Scientist: The target is a metal-sulfur cluster assembly factor from Chitinophagaceae, and the binder is a 65-residue minibinder.

Target: MNIDITDPHYSEKMKVLQALYGVKDPELNINIVDLGLVYDIFINEEQKKVRIEMTLSTRSCPLGGIITNHARVAIEDELEGYEAEVELVWEPKWNYDNISAEGRAALGL

Starting design: SRRRLLNMSLEEFVRLYLTGEMDRLFEIMLEVGDEEARRLYEEYVREGSVSYRAAREWYERAKAQ

In silico complex, binder last:
């Protein structure tokens, strides 16, 4: 996931992204950014709210609630005063090709 | 039979695992039918999951035979 340096919220979005690099899929022990699970980050500076859109590799993942809660807490720890919301989305469907080069290396590919 | 396994790349095997297509994954593993494949299948039926590391190590050993 790449954030445009001209984005008016670049600094906040980079902090969110940094926090999300610490959030791991417990089965794979690989962070959700490298797995290509994070689709978008939305900042509302006036209301001090962050919303991320992310997915899971399968709709039936029993660990979804654990992962999304960890993501929410990690974002709120990184951006003091912000309330974070993690939205699970299923479109576009997660694709294996969304995995970063680092994620592929961690999978031993 | 190892035919489907031998025609499957590591990337294809990992893709099945990550997308949760476990029935298809285990069809291929049980066609090979070695002791470890059967043990991993029994674990999957019992626990509802199998670790990525165990599945990956099985693939590499079975492919190398």
């Amino acid at each position: 996931m790449n954030i445009d340096i001209t984005d008016p919220h670049y600094s906040e979005k980079m902090k969110v992204l940094q926090a999300l690099y610490g959030v791991k899929d417990p089965e794979l022990n690989i962070n959700i950014v490298d797995l290509g699970l994070v689709y978008d980050i939305f900042i509302n500076e006036e209301q001090k709210k962050v919303r991320i859109e992310m997915t899971l590799s399968t709709r039936s993942c029993p660990l979804g609630g654990i992962i999304t809660n960890h993501a929410r807490v990690a974002i709120e720890d990184e951006l003091e005063g912000y309330e974070a919301e993690v939205e699970l989305v299923w479109e576009p469907k997660w694709n294996y090709d969304n995995i970063s080069a680092e994620g592929r290396a961690a999978l031993g590919l | 039979s190892r035919r489907r396994l031998l025609n499957m790349s590591l990337e294809e095997f990992v893709r099945l695992y990550l997308t949760g297509e476990m029935d298809r994954l285990f069809e291929i593993m049980l066609e090979v039918g070695d002791e470890e494949a059967r043990r991993l299948y029994e674990e999957y039926v019992r626990e509802g999951s199998v670790s990525y590391r165990a599945a990956r190590e099985w693939y590499e050993r079975a492919k190398a035979q």

How does the binder sit?

Colleague: Every structure and outcome here is computed, and none comes from an assay. On the binder's second helix, Leu10 touches target Leu109, Val14 meets target Tyr96 and Leu109, and Glu11 and Arg15 lie against Tyr96, with Glu11 also forming a salt bridge to target Arg104. Binder Leu18 nestles among target Leu28, Trp94 and Tyr96 and makes a backbone hydrogen bond to target Ser57.

On the binder's fifth helix, Tyr52 rests on target Leu28 and Leu107 and hydrogen-bonds to the Leu107 backbone, while Arg56 bonds to the backbone of target Leu107 and Gly108. This is our first parent sequence, the best so far, against which a new design is compared.

Scientist: Before I order a binder with tyrosine in place of Glu11 and glutamine in place of Leu18, tell me: is binding predicted to suffer?

Colleague: Yes, badly, and no reliable pose emerges. Tyrosine cannot form the salt bridge to target Arg104, and glutamine brings a polar amide to a hydrophobic patch. Either could be responsible.

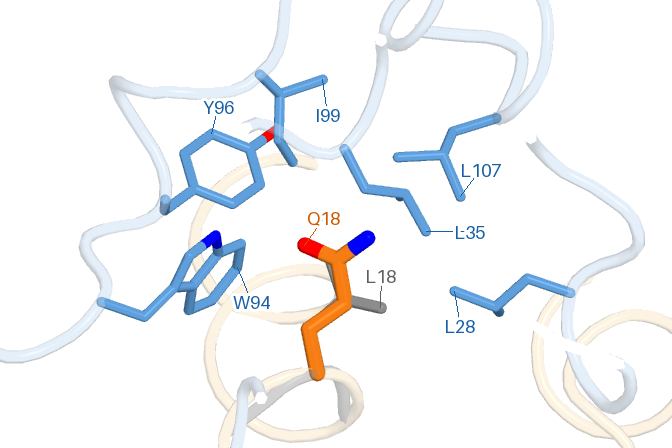
Glutamine in place of binder Leu18, overlaid on the parent's pose near target Leu28, Trp94 and Tyr96, with the old side chain gray, the new one orange and target residues blue. The close-ups each come from a single predicted structure, whose polar contacts are dashed; some don't hold up in repeat predictions, and the text doesn't count them.

Scientist: Would aspartate in place of Glu11 likely compromise the binder's hold?

Colleague: Unlikely; the hold is predicted to tighten. Aspartate keeps the salt bridge to target Arg104 and the contact with target Tyr96, and adds a hydrogen bond to that tyrosine. The shorter side chain seems to position the same charge better. Asp11 joins the parent sequence.

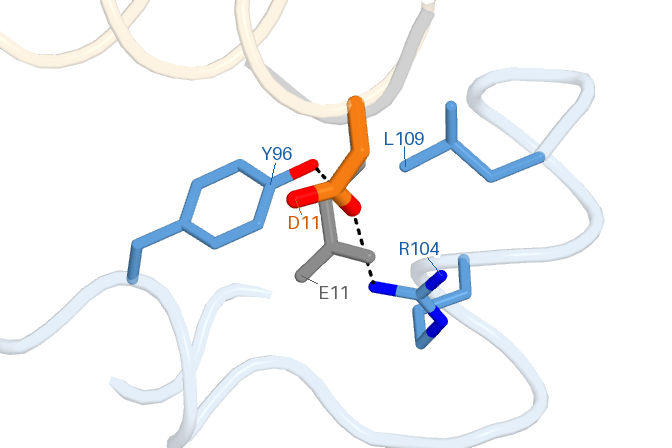
Aspartate in place of binder Glu11, with target Tyr96, Arg104 and Leu109.

Scientist: Is the design with leucine in place of Ser51 a stronger binder?

Colleague: No, it is predicted to be far weaker, with no dependable placement. Binder Ser51 sits in a loop and only grazes target Glu27, so the contacts explain little. A bulky, greasy side chain may disturb that loop.

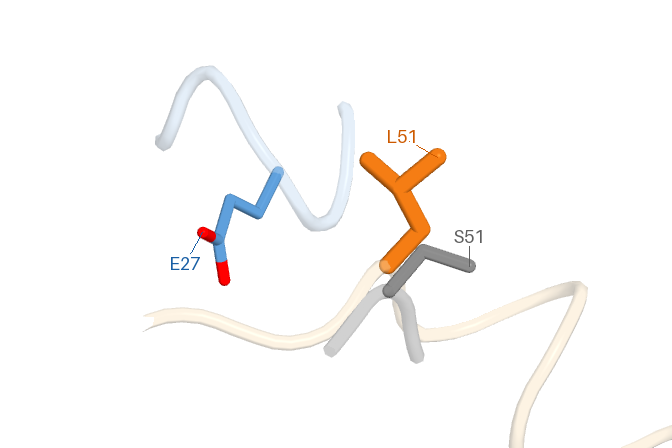
Leucine in place of binder Ser51, with target Glu27.

Scientist: Before I order phenylalanine in place of both Leu18 and Tyr52, does that hurt in the predictions?

Colleague: Yes, severely, and the pose becomes uncertain. Binder position 18 gains a rigid ring, while position 52 loses the hydroxyl that can bond to the backbone of target Leu107. This design cannot separate the two effects.

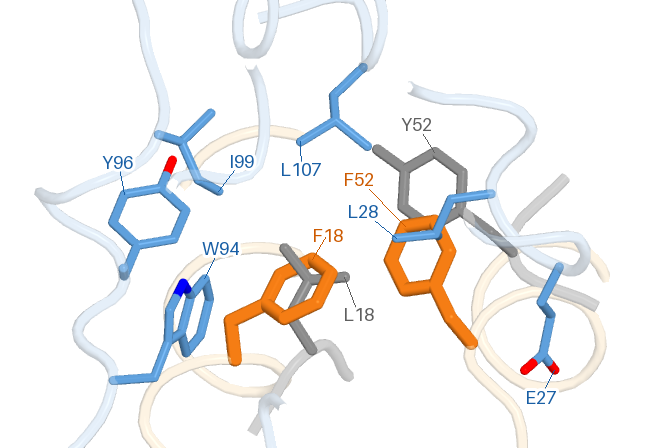
Phenylalanine in place of binder Leu18 and Tyr52, with target Glu27, Leu28, Trp94, Tyr96 and Leu107.

Scientist: Would tyrosine in place of Leu10 likely weaken the grip?

Colleague: Yes, a weaker grip is expected. The tyrosine keeps leucine's contact with target Leu109, reaches target Gly108 and hydrogen-bonds to the backbone of target Leu107. But binder Tyr52 loses its own bond to that backbone, so the new contacts may come at a neighbor's expense.

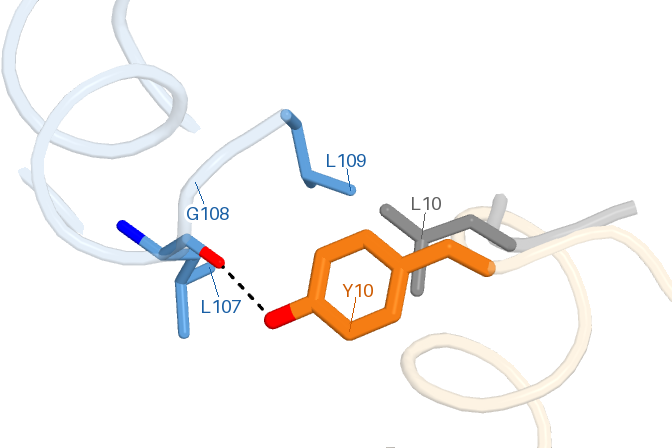
Tyrosine in place of binder Leu10, with target Leu107, Gly108 and Leu109.

Scientist: Does phenylalanine in place of Leu18, on its own, make a stronger binder?

Colleague: No, a much weaker one is predicted, without a convincing pose. The space among target Leu28, Trp94 and Tyr96 apparently suits leucine's shape, and being hydrophobic is not enough. This substitution could account for the result of the phenylalanine pair by itself.

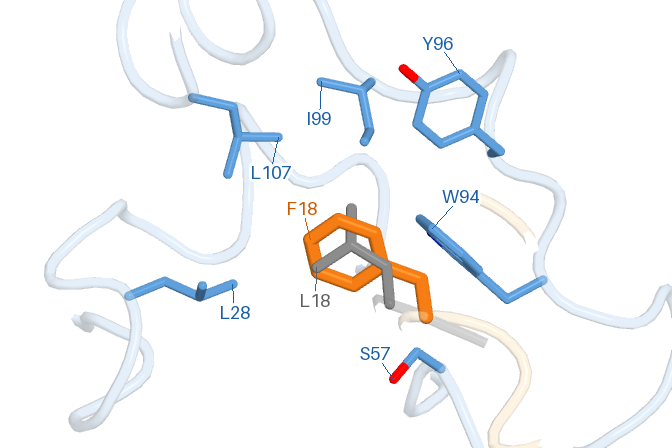
Phenylalanine in place of binder Leu18, with target Leu28, Ser57, Trp94 and Tyr96.

Scientist: Before alanine in place of Asp11 and asparagine in place of Leu18 go on the order sheet, do they hurt?

Colleague: Yes, predicted binding falls sharply, and the binder finds no clear position. Alanine has no carboxylate for target Arg104 and Tyr96, and asparagine is polar where leucine meets target Leu28 and Trp94. The blame cannot be divided.

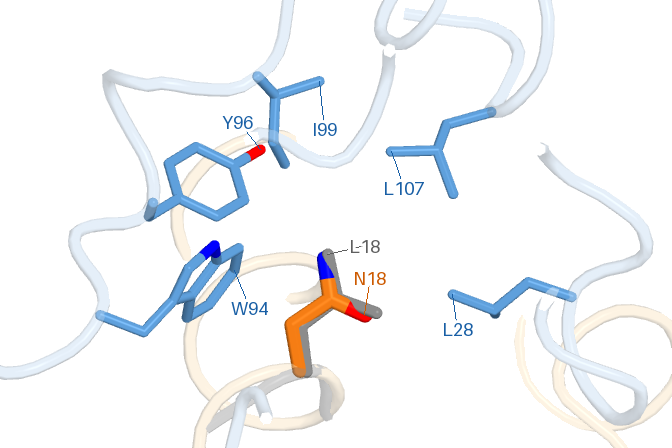
Asparagine in place of binder Leu18, overlaid on the parent's pose near target Leu28, Trp94 and Tyr96.

Scientist: Would glutamine in place of Arg56 likely loosen the hold?

Colleague: Yes, greatly, according to the prediction, which gives no trustworthy pose. Binder Arg56 hydrogen-bonds to the backbone of target Leu107 and Gly108. Glutamine can donate hydrogen bonds too, but may lack the reach or the charge.

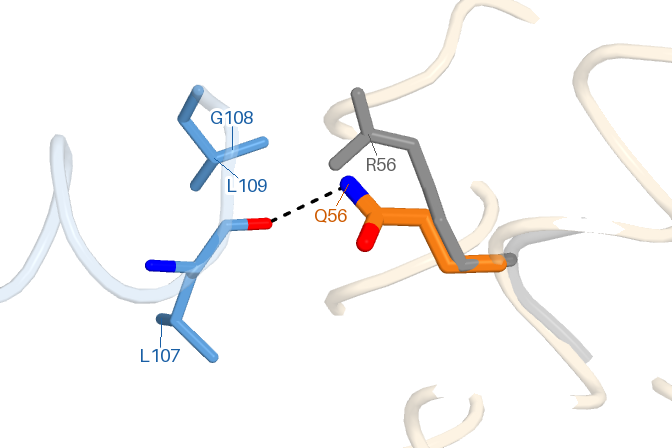
Glutamine in place of binder Arg56, with target Leu107, Gly108 and Leu109.

Scientist: Is the design with leucine in place of Asp11 a stronger binder?

Colleague: No, its computed binding is far weaker. Leucine still touches target Tyr96 but loses the hydrogen bond to it and the salt bridge to target Arg104. Binder Tyr52 also loses its backbone bond to target Glu27. New contacts, from binder Tyr17 to target Leu28 and binder Ser49 to Glu27, evidently don't compensate. Position 11 appears to need its acid.

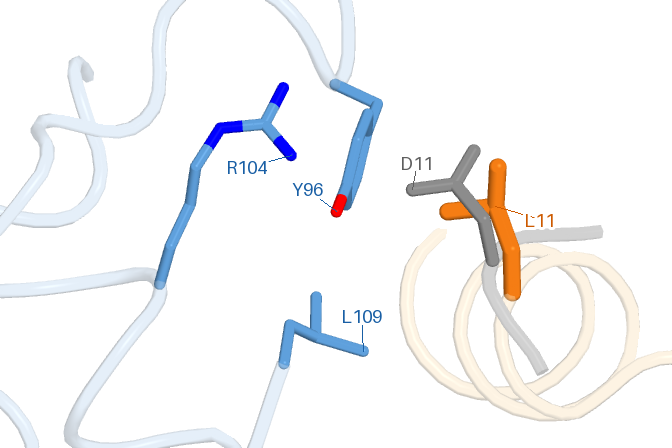
Leucine in place of binder Asp11, with target Tyr96, Arg104 and Leu109.

Scientist: Before I order asparagine in place of Arg56, is it expected to harm binding?

Colleague: Yes, heavily, and the docking is unreliable. Asparagine is shorter still than glutamine, and also neutral. Both results suggest that the backbone around target Leu107 is best reached by a long, positively charged donor.

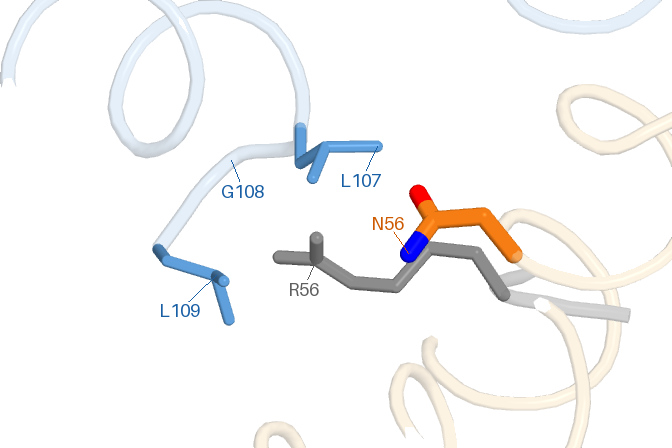
Asparagine in place of binder Arg56, with target Leu107, Gly108 and Leu109.

Scientist: Would glutamine in place of Gly20 likely compromise the hold?

Colleague: Yes, the modelled hold weakens. The binder's loop glycine just brushes target Thr58, and glutamine only skims Thr58 and target Pro62. Binder Tyr17 gains contact with target Leu28, but binder Asp11 loses its salt bridge and binder Tyr52 its backbone bond to target Glu27. Replacing a flexible glycine may shift how the binder sits.

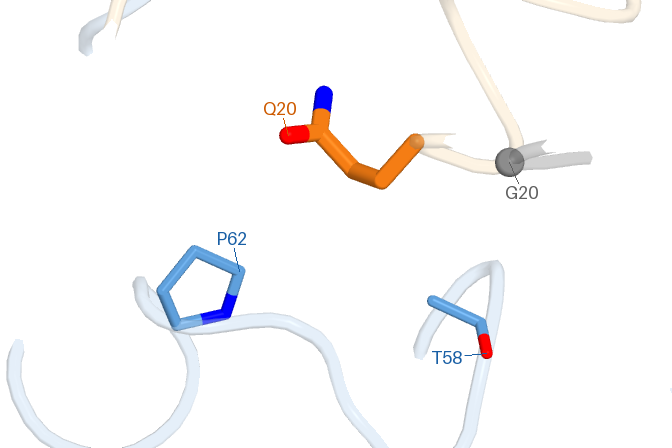
Glutamine in place of binder Gly20, with target Thr58 and Pro62.

Scientist: Does arginine in place of Tyr52 give a stronger binder?

Colleague: No, it is predicted to be weaker. Arginine forms salt bridges with target Asp25 and Glu27, and binder Arg53 gains a bond to the backbone of target Pro26. However, tyrosine's contacts with target Leu107 disappear, and binder Leu18 comes away from target Leu28. The charge pairs seem not to repay the lost packing.

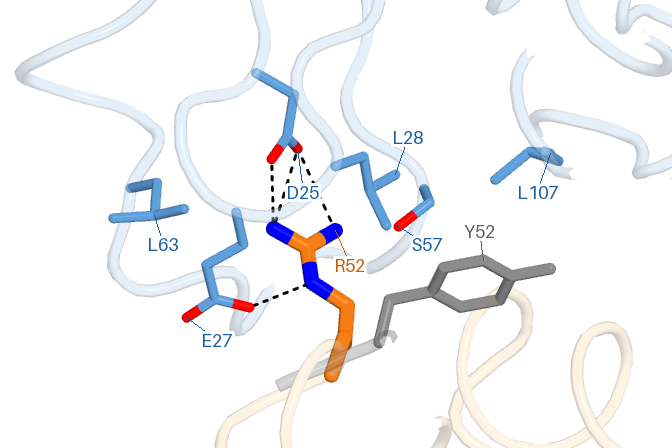
Arginine in place of binder Tyr52, with target Asp25, Glu27, Leu28 and Leu107.

Scientist: Before I order isoleucine in place of Val14 together with leucine in place of Ala62, tell me: does binding suffer?

Colleague: No, it is predicted to improve. In the parent sequence, binder Val14 touches only target Leu109, whereas the larger isoleucine also reaches target Tyr96 and Leu107. Binder Tyr52 gives up its contacts with Leu107 and settles against target Glu27. Binder position 62 has no lasting target contact either way. Fuller packing by isoleucine is a plausible cause, but neither substitution appears alone. Both enter the parent sequence.

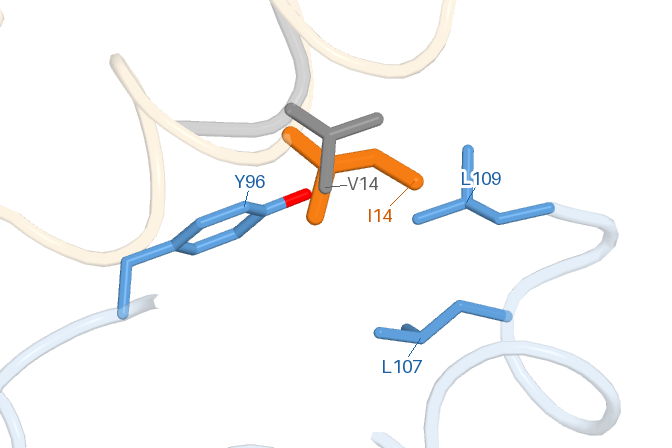
Isoleucine in place of binder Val14, with target Tyr96, Leu107 and Leu109.

Scientist: Would aspartate in place of Arg53 likely weaken the hold?

Colleague: Unlikely; the predicted hold stays about the same. Either residue makes only glancing contact with target Glu27, which may be why reversing the charge matters so little. Binder Asp11 gains a contact with target Leu109, but the parent sequence keeps Arg53.

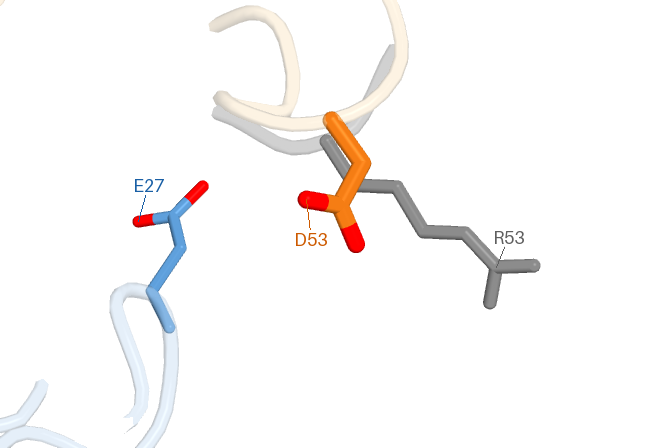
Aspartate in place of binder Arg53, with target Glu27.

Scientist: Is the design with isoleucine in place of Tyr52 a stronger binder?

Colleague: No, it is computed to be much weaker and has no well-defined pose. The binder's tyrosine lies across target Glu27 and Leu28, and a shorter, branched side chain probably cannot cover that surface as the ring does.

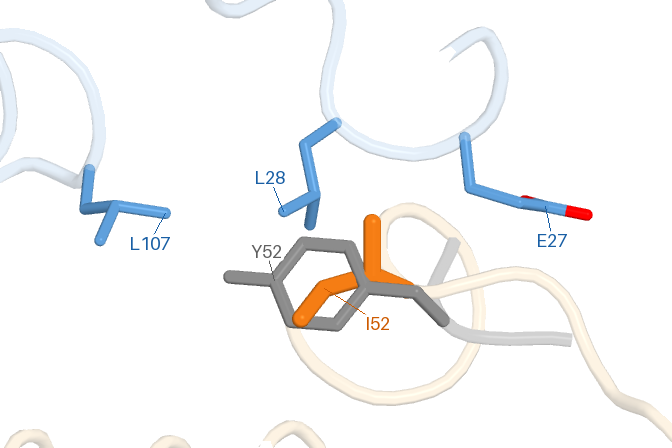
Isoleucine in place of binder Tyr52, with target Glu27, Leu28 and Leu107.

Scientist: Before I put alanine in place of Glu57 on the order sheet, does it hurt?

Colleague: No, it helps predicted binding. Neither residue makes sustained contact with the target, and although binder Asp11 gains a contact with target Leu109, so does the neutral Asp53 design. The contacts therefore don't explain the gain; alanine may simply stabilize the binder's fifth helix. Ala57 joins the parent sequence.

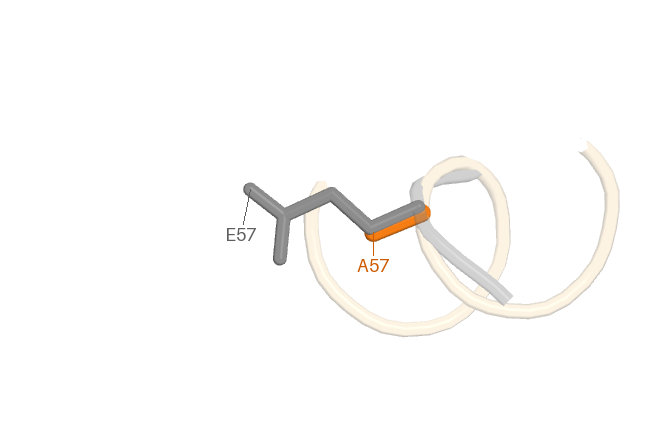
Alanine in place of binder Glu57, with no target residue close enough to draw.

Scientist: Would methionine in place of Arg3 and glutamate in place of Arg24 likely compromise the hold?

Colleague: Yes, a large loss is predicted. These positions, on the binder's first and third helices, make no persistent target contact before or after, so the interface offers no explanation. The binder's fold or overall charge might be involved.

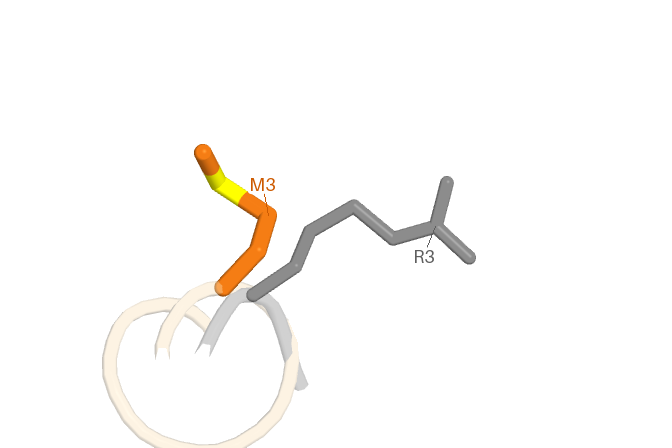
Methionine in place of binder Arg3, with no target residue close enough to draw.

Scientist: Do phenylalanine in place of Leu10 and methionine in place of Leu18 make a stronger binder?

Colleague: No, a far weaker one is expected, with its placement in doubt. The binder's leucines fit against target Leu109 and the patch around target Trp94, respectively. Both replacements are hydrophobic but differently shaped, and either might spoil the fit.

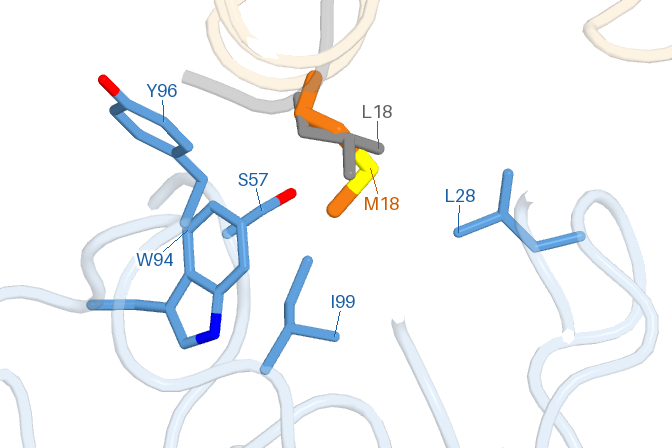
Methionine in place of binder Leu18, with target Leu28, Ser57, Trp94 and Tyr96.

Scientist: Before I order valine in place of Arg15, is it predicted to hurt?

Colleague: Yes, considerably, and no credible pose results. In the parent sequence, binder Arg15 lies along target Tyr96 and forms a salt bridge with target Asp97. Valine lacks both the length and the charge, and is less suited to a helix, so several effects may contribute.

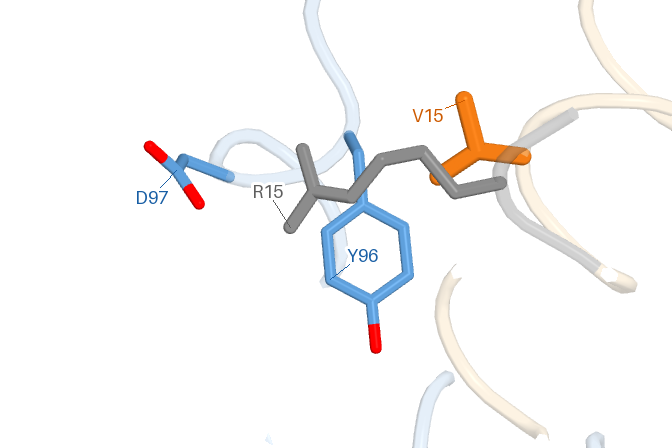
Valine in place of binder Arg15, with target Tyr96 and Asp97.

Scientist: Which design comes out best overall?

Colleague: The one carrying Asp11, Ile14, Ala57 and Leu62. It is predicted to bind far better than the starting design, and its modelled interface is confident.

Final design: SRRRLLNMSLDEFIRLYLTGEMDRLFEIMLEVGDEEARRLYEEYVREGSVSYRAARAWYERLKAQ

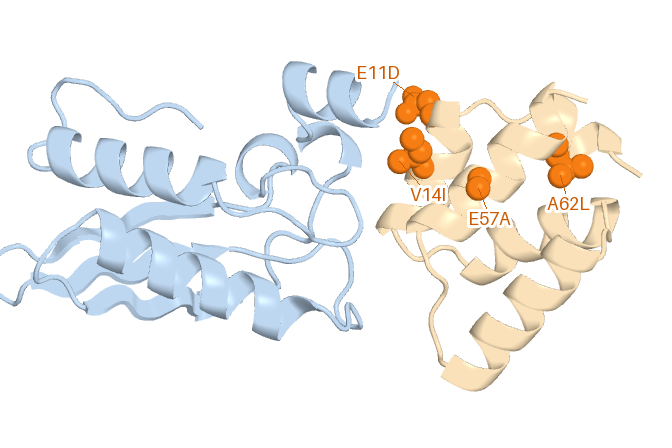
The whole final complex, with the target pale blue, the binder pale orange and side chains that differ from the start as orange spheres.

Scientist: So what does this target want from a binder?

Colleague: The predictions favor a closely fitted hydrophobic center on the binder's second helix: Leu18 among target Leu28, Trp94 and Tyr96, Leu10 against target Leu109, and probably isoleucine at 14, spanning target Tyr96, Leu107 and Leu109. Beside it they favor complementary charges, with a short acid at binder position 11 for target Arg104 and Tyr96, and arginine at 15 for target Asp97. On the fifth helix, they prefer Tyr52 over target Glu27 and Leu28, long Arg56 reaching the Leu107 backbone, and alanine at 57, away from the interface.

They argue against aromatic rings at binder positions 10 and 18, removing the charge at 11, 15 or 56, trading Tyr52 for arginine or isoleucine, and enlarging the loop residues Gly20 and Ser51. Positions away from the target still call for care, and a new hydrogen bond or salt bridge is no assurance of better predicted binding when existing contacts are lost along the way.